Student: The target is 3-dehydroquinate dehydratase from Lactobacillaceae: MKKLANDLRKVLGNAVLLITFRTKKEGGNQELSDTNYFKLYSYVVANELSDLIDVELFHDKTGISKLLQLAHAKGIFVIMSSHDFKKTPAKSEIITRLHLMAANGADIAKIAVMPQNVADVLNLLEATYIAHKMLEIPLITMSMGDIGKISRISGQIFGSAVTFGAVGQISALGQISLANLKQDIQDLEI

The starting design is a 64-residue minibinder: MILKEISFKSESGDDYEIVLEQVDEDEYHVTVYLYGNQIMVAITDDEGKARVIFDDLKEFIKEL

Structure prediction before any mutation:
Amino acid sequence: MKKLANDLRKVLGNAVLLITFRTKKEGGNQELSDTNYFKLYSYVVANELSDLIDVELFHDKTGISKLLQLAHAKGIFVIMSSHDFKKTPAKSEIITRLHLMAANGADIAKIAVMPQNVADVLNLLEATYIAHKMLEIPLITMSMGDIGKISRISGQIFGSAVTFGAVGQISALGQISLANLKQDIQDLEI
Amino acid sequence: MILKEISFKSESGDDYEIVLEQVDEDEYHVTVYLYGNQIMVAITDDEGKARVIFDDLKEFIKEL
């Protein structure tokens, strides 16, 4: 098992963190095209503007593969992420997404989902436990909202490497404190 | 505190805005908006790096 906290602390000491999200306003006119998504990320990687990038799982597979190769050639770490702000996918789908992130070569696999009930929280936690047993990379998983709070504080028990903290906020709102992110990483025991 | 900002249309005609903001002591954000929606944020503790990122992204995104 790789040393998540040590590697991230080295990257995030004086580093630039690049995070993206797209509002899946889901039929709105504010969606960044796959073409422009990959142009922007490739520019950031090629010019080494960032030491750590967050790349969404559901883009063109060839583009994803090429981007990750470029990032790793530059020594840039990659978080792959998937978000569902409306619902929680089935447990098997959560596991499949985490597996796909690892199979794409991500250094960290991240998933955040919105629970509609307690069963959704339990499904996220079980999926995390199962994926943690199967995968060699660190996982960041969370069940959002008030009913999901236990998932954001119980990560070590269920195999999530990072508490909810600043990483979750970056993905959702693009508002993050670098100090909070550094603290969350330093609080890692895995 | 906003240190720099610019709004422009890219070559393809999309409305972009880039904002450089100091959000705390030793914390700088360069945020890119497309039609008022945040699509990217770069975060660093170095103002010099943040200013370089702002200028580089501005010049590149204009060509999108």
């Amino acid at each position: 098992m790789k040393k998540l906290a040590n590697d991230l602390r080295k990257v995030l000491g004086n580093a630039v963190l690049l995070i993206t999200f797209r509002t899946k306003k889901e039929g709105g006119n504010q969606e960044l095209s796959d073409t422009n998504y990959f142009k922007l990320y490739s520019y950031v990687v090629a010019n080494e503007l960032s030491d750590l990038i967050d790349v969404e799982l559901f883009h063109d597979k060839t583009g994803i593969s090429k981007l990750l190769q470029l990032a790793h050639a530059k020594g840039i770490f990659v978080i792959m992420s998937s978000h569902d702000f409306k619902k929680t996918p089935a447990k098997s789908e959560i596991i499949t997404r985490l597996h796909l992130m690892a199979a794409n070569g991500a250094d960290i696999a991240k998933i955040a989902v919105m629970p509609q009930n307690v069963a959704d929280v339990l499904n996220l936690l079980e999926a995390t436990y199962i994926a943690h047993k199967m995968l060699e990379i660190p996982l960041i998983t969370m069940s959002m909202g008030d009913i999901g709070k236990i998932s954001r504080i119980s990560g070590q028990i269920f195999g999530s490497a990072v508490t909810f903290g600043a990483v979750g906020q970056i993905s959702a709102l693009g508002q993050i404190s670098l100090a909070n992110l550094k603290q969350d990483i330093q609080d890692l025991e895995i | 505190m906003i240190l720099k900002e610019i709004s422009f249309k890219s070559e393809s005609g999309d409305d972009y805005e880039i904002v450089l903001e100091q959000v705390d002591e030793d914390e700088y954000h360069v945020t890119v908006y497309l039609y008022g929606n945040q699509i990217m944020v770069a975060i660093t503790d170095d103002e010099g790096k943040a200013r370089v990122i702002f200028d580089d992204l501005k010049e590149f995104i204009k060509e999108l």

Where do they meet?

Tutor: The binder's fourth strand pairs with the target strand running from L17 to R22. The binder's helix lies against target K39, L40, Y43 and L49, while binder E27 and I43 reach target L178. All structures and outcomes here are computed, with no experiment to confirm them. Each variant is compared with the parent, the best design so far.

Student: What does V41->I + L57->V do?

Tutor: Computed binding goes down sharply, and the complex cannot be modelled reliably. In the parent, binder V41 forms a backbone hydrogen bond with target I19, and binder L57 only grazes target V44. Neither contact explains why such conservative mutations cost so much.

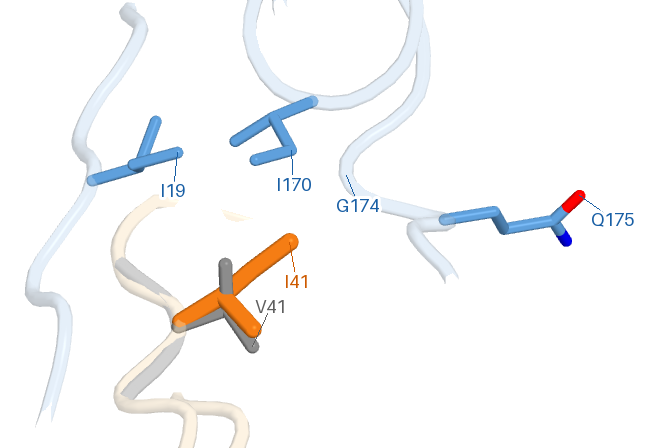
V41->I overlaid on the parent's pose near target I19 and Q175, with the old side chain gray, the new one orange and target residues blue. Dashes in these pictures mark polar contacts in a single prediction; the text goes by what most predictions agree on, which may be fewer bonds.

Student: And H29->K?

Tutor: Predicted affinity increases, making this the new parent. Binder H29, on the third strand, brushes target I176, whereas lysine has no lasting partner. Binder K49 also stops resting against target V16, so the contacts leave the gain unexplained.

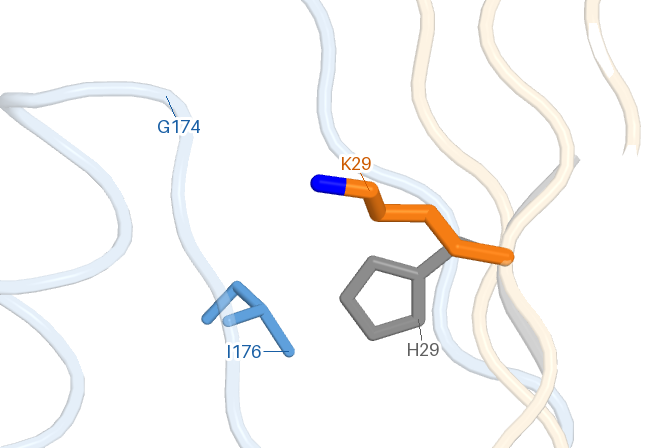
H29->K beside target G174 and I176.

Student: What about V41->E + D45->N + K49->R + D56->H?

Tutor: Predicted binding is stronger, and all four are carried forward. Binder position 41 switches its backbone bond from target I19 to T20, suggesting a shifted strand pairing. Binder N45 trades the old salt bridge with target K182 for a hydrogen bond to target V16's backbone. On the binder's helix, R49 bonds to target A15's backbone and forms a salt bridge with target D51. Binder H56 hydrogen-bonds to target Y43, which the aspartate only skimmed. No mutation can be credited alone.

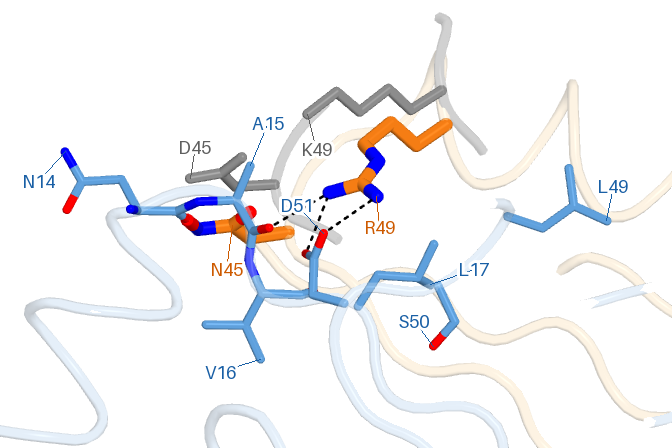
D45->N and K49->R near target A15, V16 and D51.

Student: How does N37->F + I43->E fare?

Tutor: It is predicted to impair binding, so the parent stays. Binder position 37 moves from target K24 to N29 and Q30. Binder E43 keeps the backbone bond to target L18 but loses isoleucine's contact with target Q169. A charge beside that leucine may be unfavorable, though either mutation could be responsible.

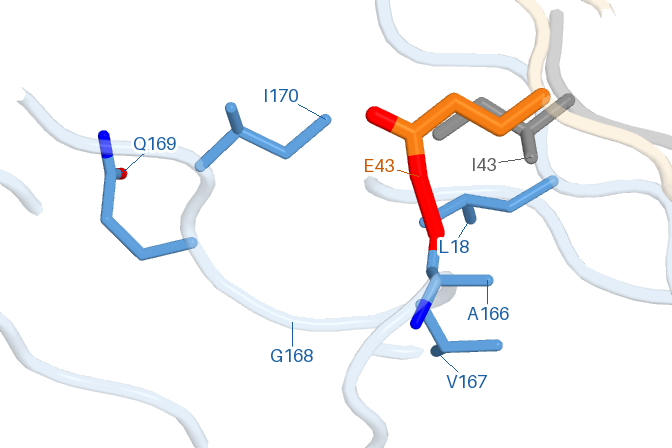
I43->E beside target L18 and Q169.

Student: And L34->V + Y35->T + N45->I + F60->G?

Tutor: Predicted affinity decreases steeply, with no trustworthy placement of the binder. In the parent, binder L34 and Y35 sit near target Q30, binder N45 bonds to target V16, and binder F60 lies against target K39, L40 and Y43. Glycine removes that ring and tends to weaken helices, making it a plausible but unproven cause.

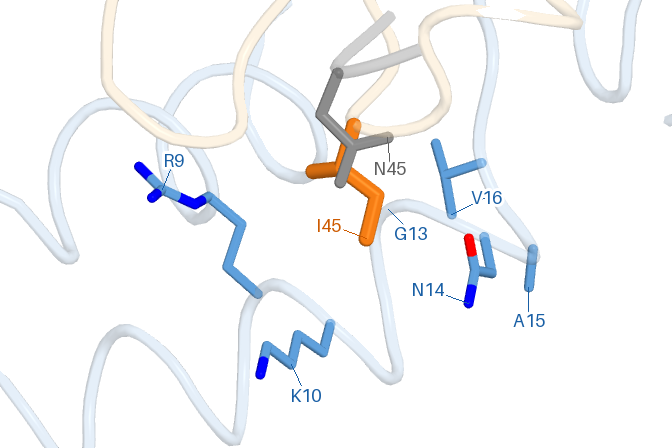
N45->I near target N14, A15 and V16.

Student: What happens with M40->S + E41->A + A42->S + I43->M?

Tutor: Predicted binding is much weaker. Binder S40 keeps target F21 but loses I19, and binder S42 also loosens its contact with target I19. The backbone bonds from binder positions 41 and 43 to target T20 and L18 disappear. New contacts with target Q175 and Q30 apparently cannot replace that strand pairing.

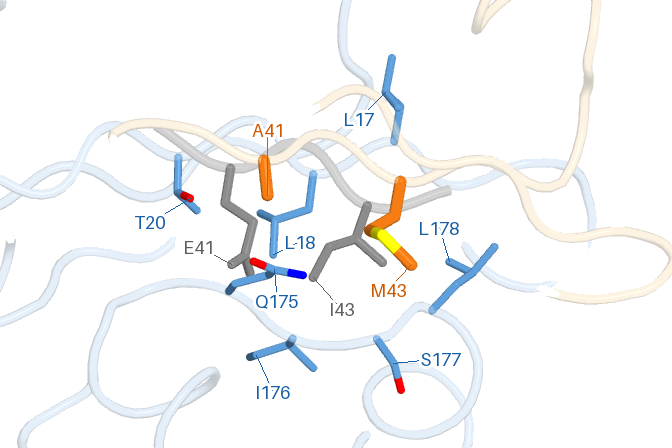
I43->M and E41->A near target L18, T20 and Q175.

Student: What about M40->G + I61->F?

Tutor: This is predicted to boost binding, and it becomes the parent. Binder G40 gives up methionine's packing against target I19 and F21. On the binder's helix, F61 reaches target F21 and L32 as well as L40, which isoleucine already touched. Binder V32 also gains target F21. Perhaps glycine makes room for the ring in this hydrophobic cluster, but the two mutations are not tested separately.

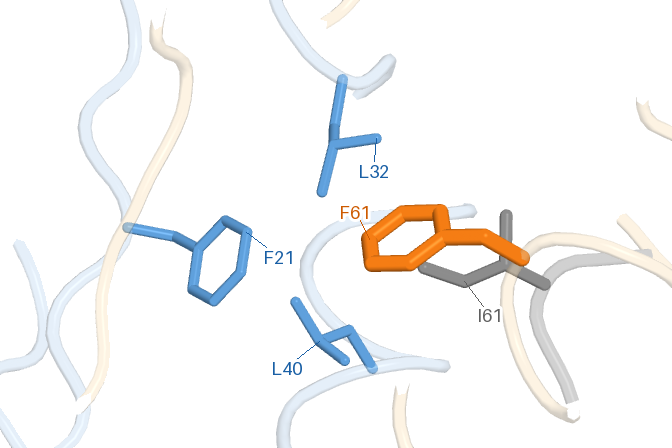
I61->F among target F21, L32 and L40.

Student: And E27->L + I43->L?

Tutor: Computed binding is about the same, so neither is kept. Both binder positions lose contact with target L178, but L43 preserves the backbone bond to target L18. That bond may matter more than the exact shape of the hydrophobic side chain.

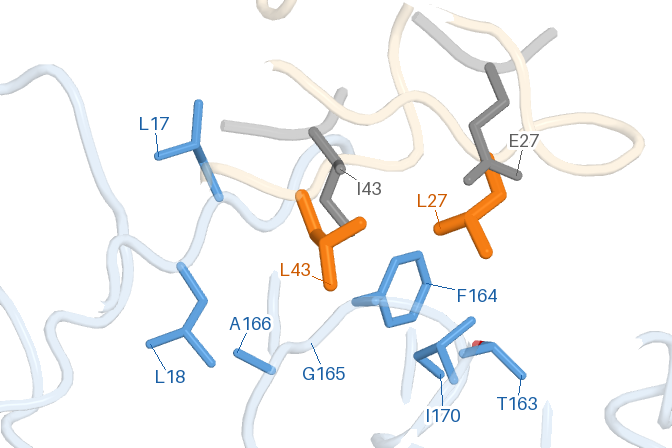
I43->L and E27->L near target L17, L18 and I170.

Student: What does N37->D + T44->S + N45->D + R49->N do?

Tutor: Computed binding goes down. Binder D37 stays by target Q30, and binder D45 makes a backbone bond with target V16, but binder S44 lacks threonine's bond to that residue. Binder N49 loses arginine's links to target A15 and D51. A short, neutral amide cannot form the salt bridge, which may contribute.

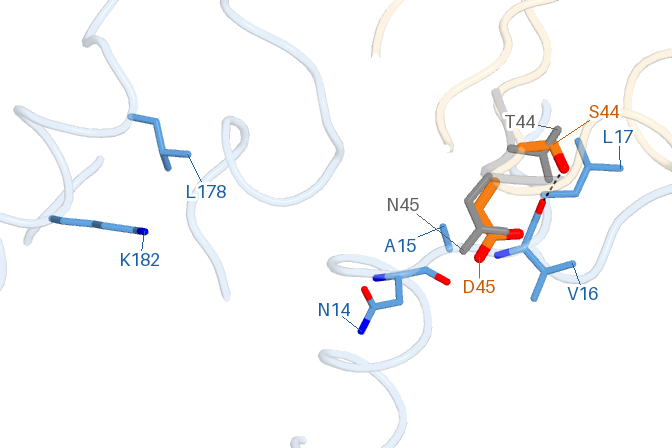
N45->D and T44->S near target A15, V16 and L17.

Student: And G40->L + E41->T + T44->F + L64->E?

Tutor: It is predicted to impair binding severely, and the binder's position becomes uncertain. The parent's E41 and T44 bond to target T20 and V16, and its L64 touches target N36. Bulk at binder positions 40 and 44 might crowd the paired strands, though the mutations' effects cannot be separated.

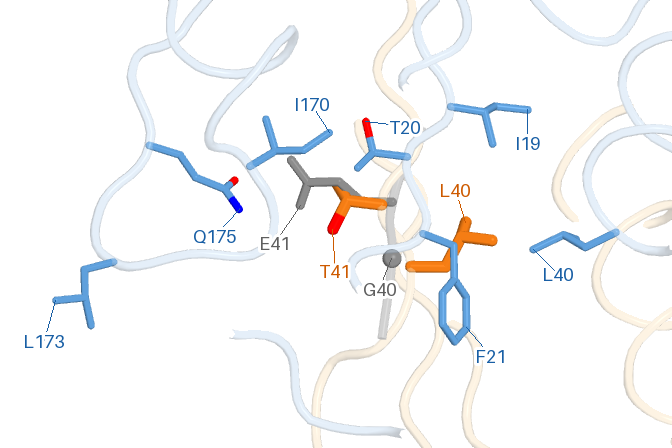
E41->T and G40->L near target I19, T20 and F21.

Student: How about E41->Y + I43->W + T44->L + F60->I?

Tutor: Predicted affinity decreases greatly, without a dependable model of the complex. The first three enlarge binder residues that bond to target T20, L18 and V16, while the fourth removes the ring beside target Y43. Crowding or lost packing could each account for it.

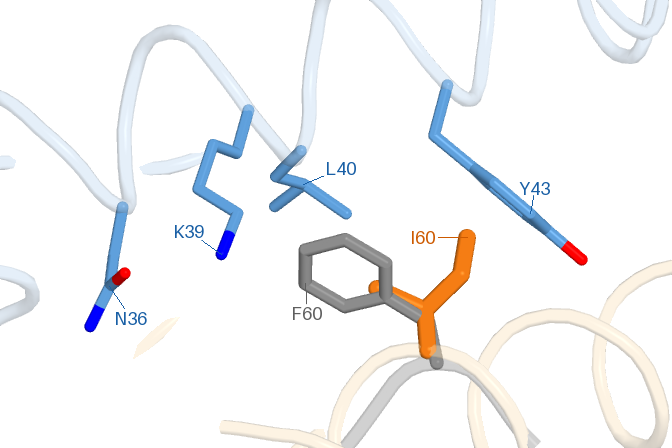
F60->I overlaid on the parent's pose near target K39, L40 and Y43.

Student: What does E47->R do?

Tutor: Computed binding goes far down, and no reliable arrangement emerges. Binder E47 has no persistent target partner, so contacts offer no explanation. It lies near the start of the helix, where negative charge is generally stabilizing, so the reversal might disturb the binder itself.

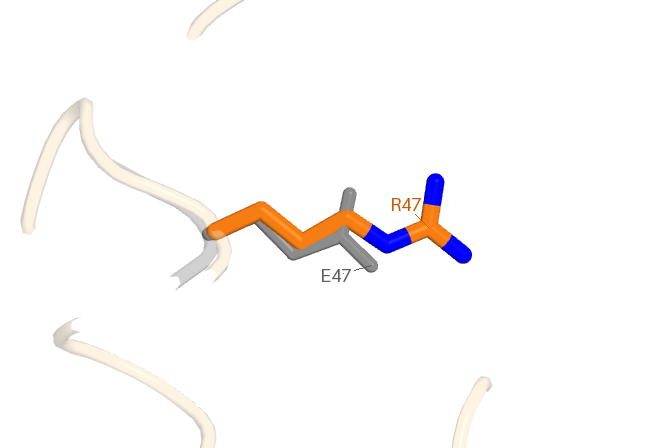
E47->R overlaid on the parent's pose, with no target residue close enough to draw.

Student: And Q38->V + L57->A?

Tutor: The pair is predicted to diminish binding greatly. Binder position 38 shifts from target L173 to I170, and binder position 57 loses a faint contact with target L40. These changes seem small for such a drop. The earlier L57->V variant also fares badly, so leucine may support the binder's fold, though neither variant isolates it.

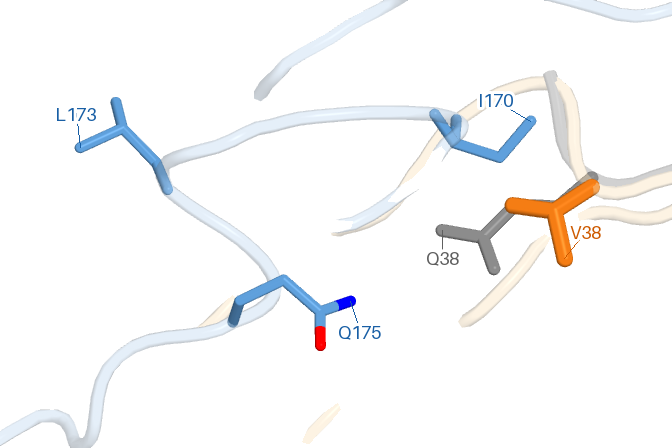
Q38->V near target I170, L173 and Q175.

Student: What about T44->S alone?

Tutor: Predicted affinity is essentially unchanged, and the parent stays. Binder S44 keeps the bond to target V16's backbone and the contact with target L17, so threonine's methyl group looks dispensable. The earlier loss involving T44->S therefore probably depends on the accompanying mutations.

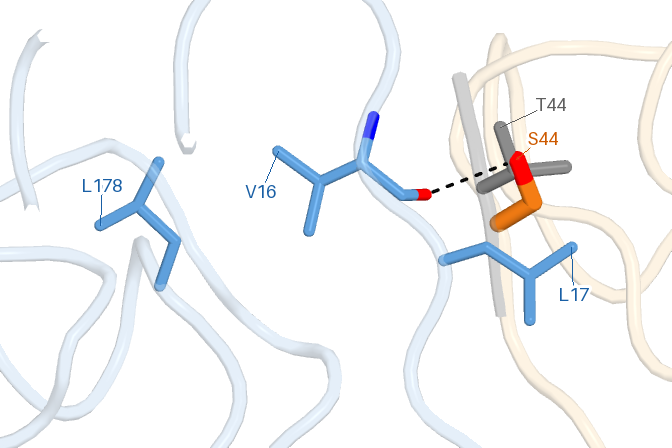
T44->S beside target V16 and L17.

Student: And K58->T?

Tutor: Computed binding holds about level, so it is not adopted. Neither side chain at this binder helix position settles against the target. Contacts with target L173, Q175 and L178 lapse elsewhere, suggesting they contribute little.

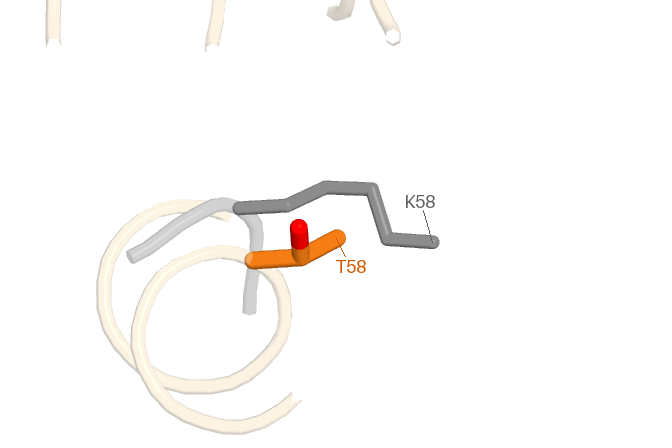
K58->T, with no target residue close enough to draw.

Student: What happens with T44->E?

Tutor: Predicted binding is far weaker, and the model cannot place the binder with confidence. Binder threonine and serine both bond to target V16's backbone beside L17. Glutamate is longer, charged and lacks their hydroxyl donor, so it probably fits this spot poorly.

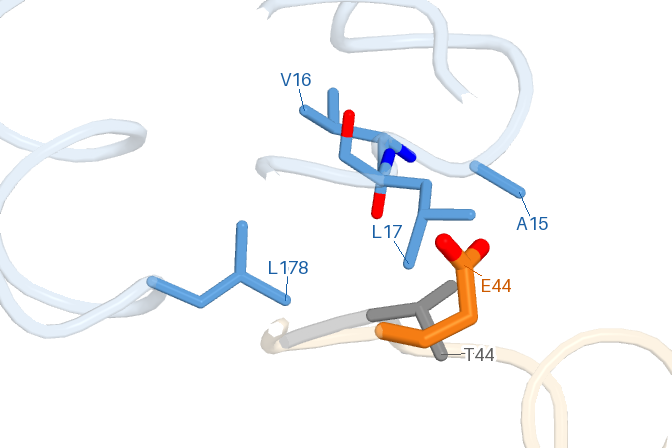
T44->E overlaid on the parent's pose near target V16 and L17.

Student: Which design is best overall?

Tutor: The one carrying H29->K + M40->G + V41->E + D45->N + K49->R + D56->H + I61->F. Its predicted binding is far stronger than the starting design's, and its interface is modelled with confidence.

Its sequence is: MILKEISFKSESGDDYEIVLEQVDEDEYKVTVYLYGNQIGEAITNDEGRARVIFDHLKEFFKEL

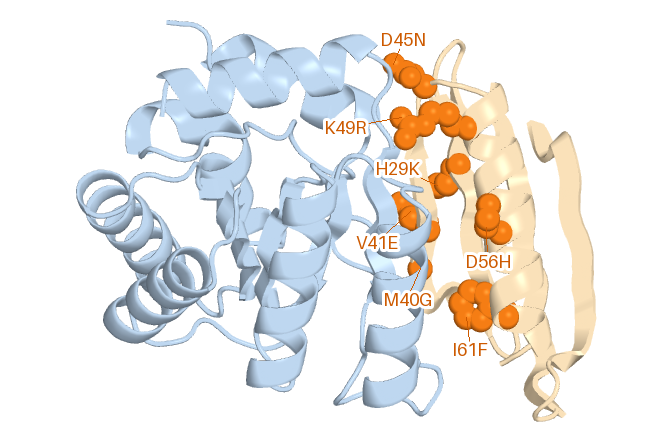
The whole final complex, with the target pale blue, the binder pale orange and side chains that differ from the start as orange spheres.

Student: So what does this target want from a binder?

Tutor: The predictions favor a paired strand, with binder I39, E41 and I43 making backbone bonds to target R22, T20 and L18. Binder position 43 suits isoleucine or leucine, and position 44 a small hydroxyl side chain for target V16.

On the helix, they favor binder F60 against target K39, L40 and Y43, and binder F61, accompanied by G40, against target F21, L32 and L40. Binder R49 supplies a long, positive side chain for target D51, and binder H56 a polar ring for target Y43. Support for these comes from combined mutations.

Binder K29 is favored on its own, for unclear reasons. The clearest things to avoid in the binder are glutamate at 44 and arginine at 47. Less certainly, the predictions disfavor adding bulk along the paired strand, shrinking L57 or removing the ring at 60.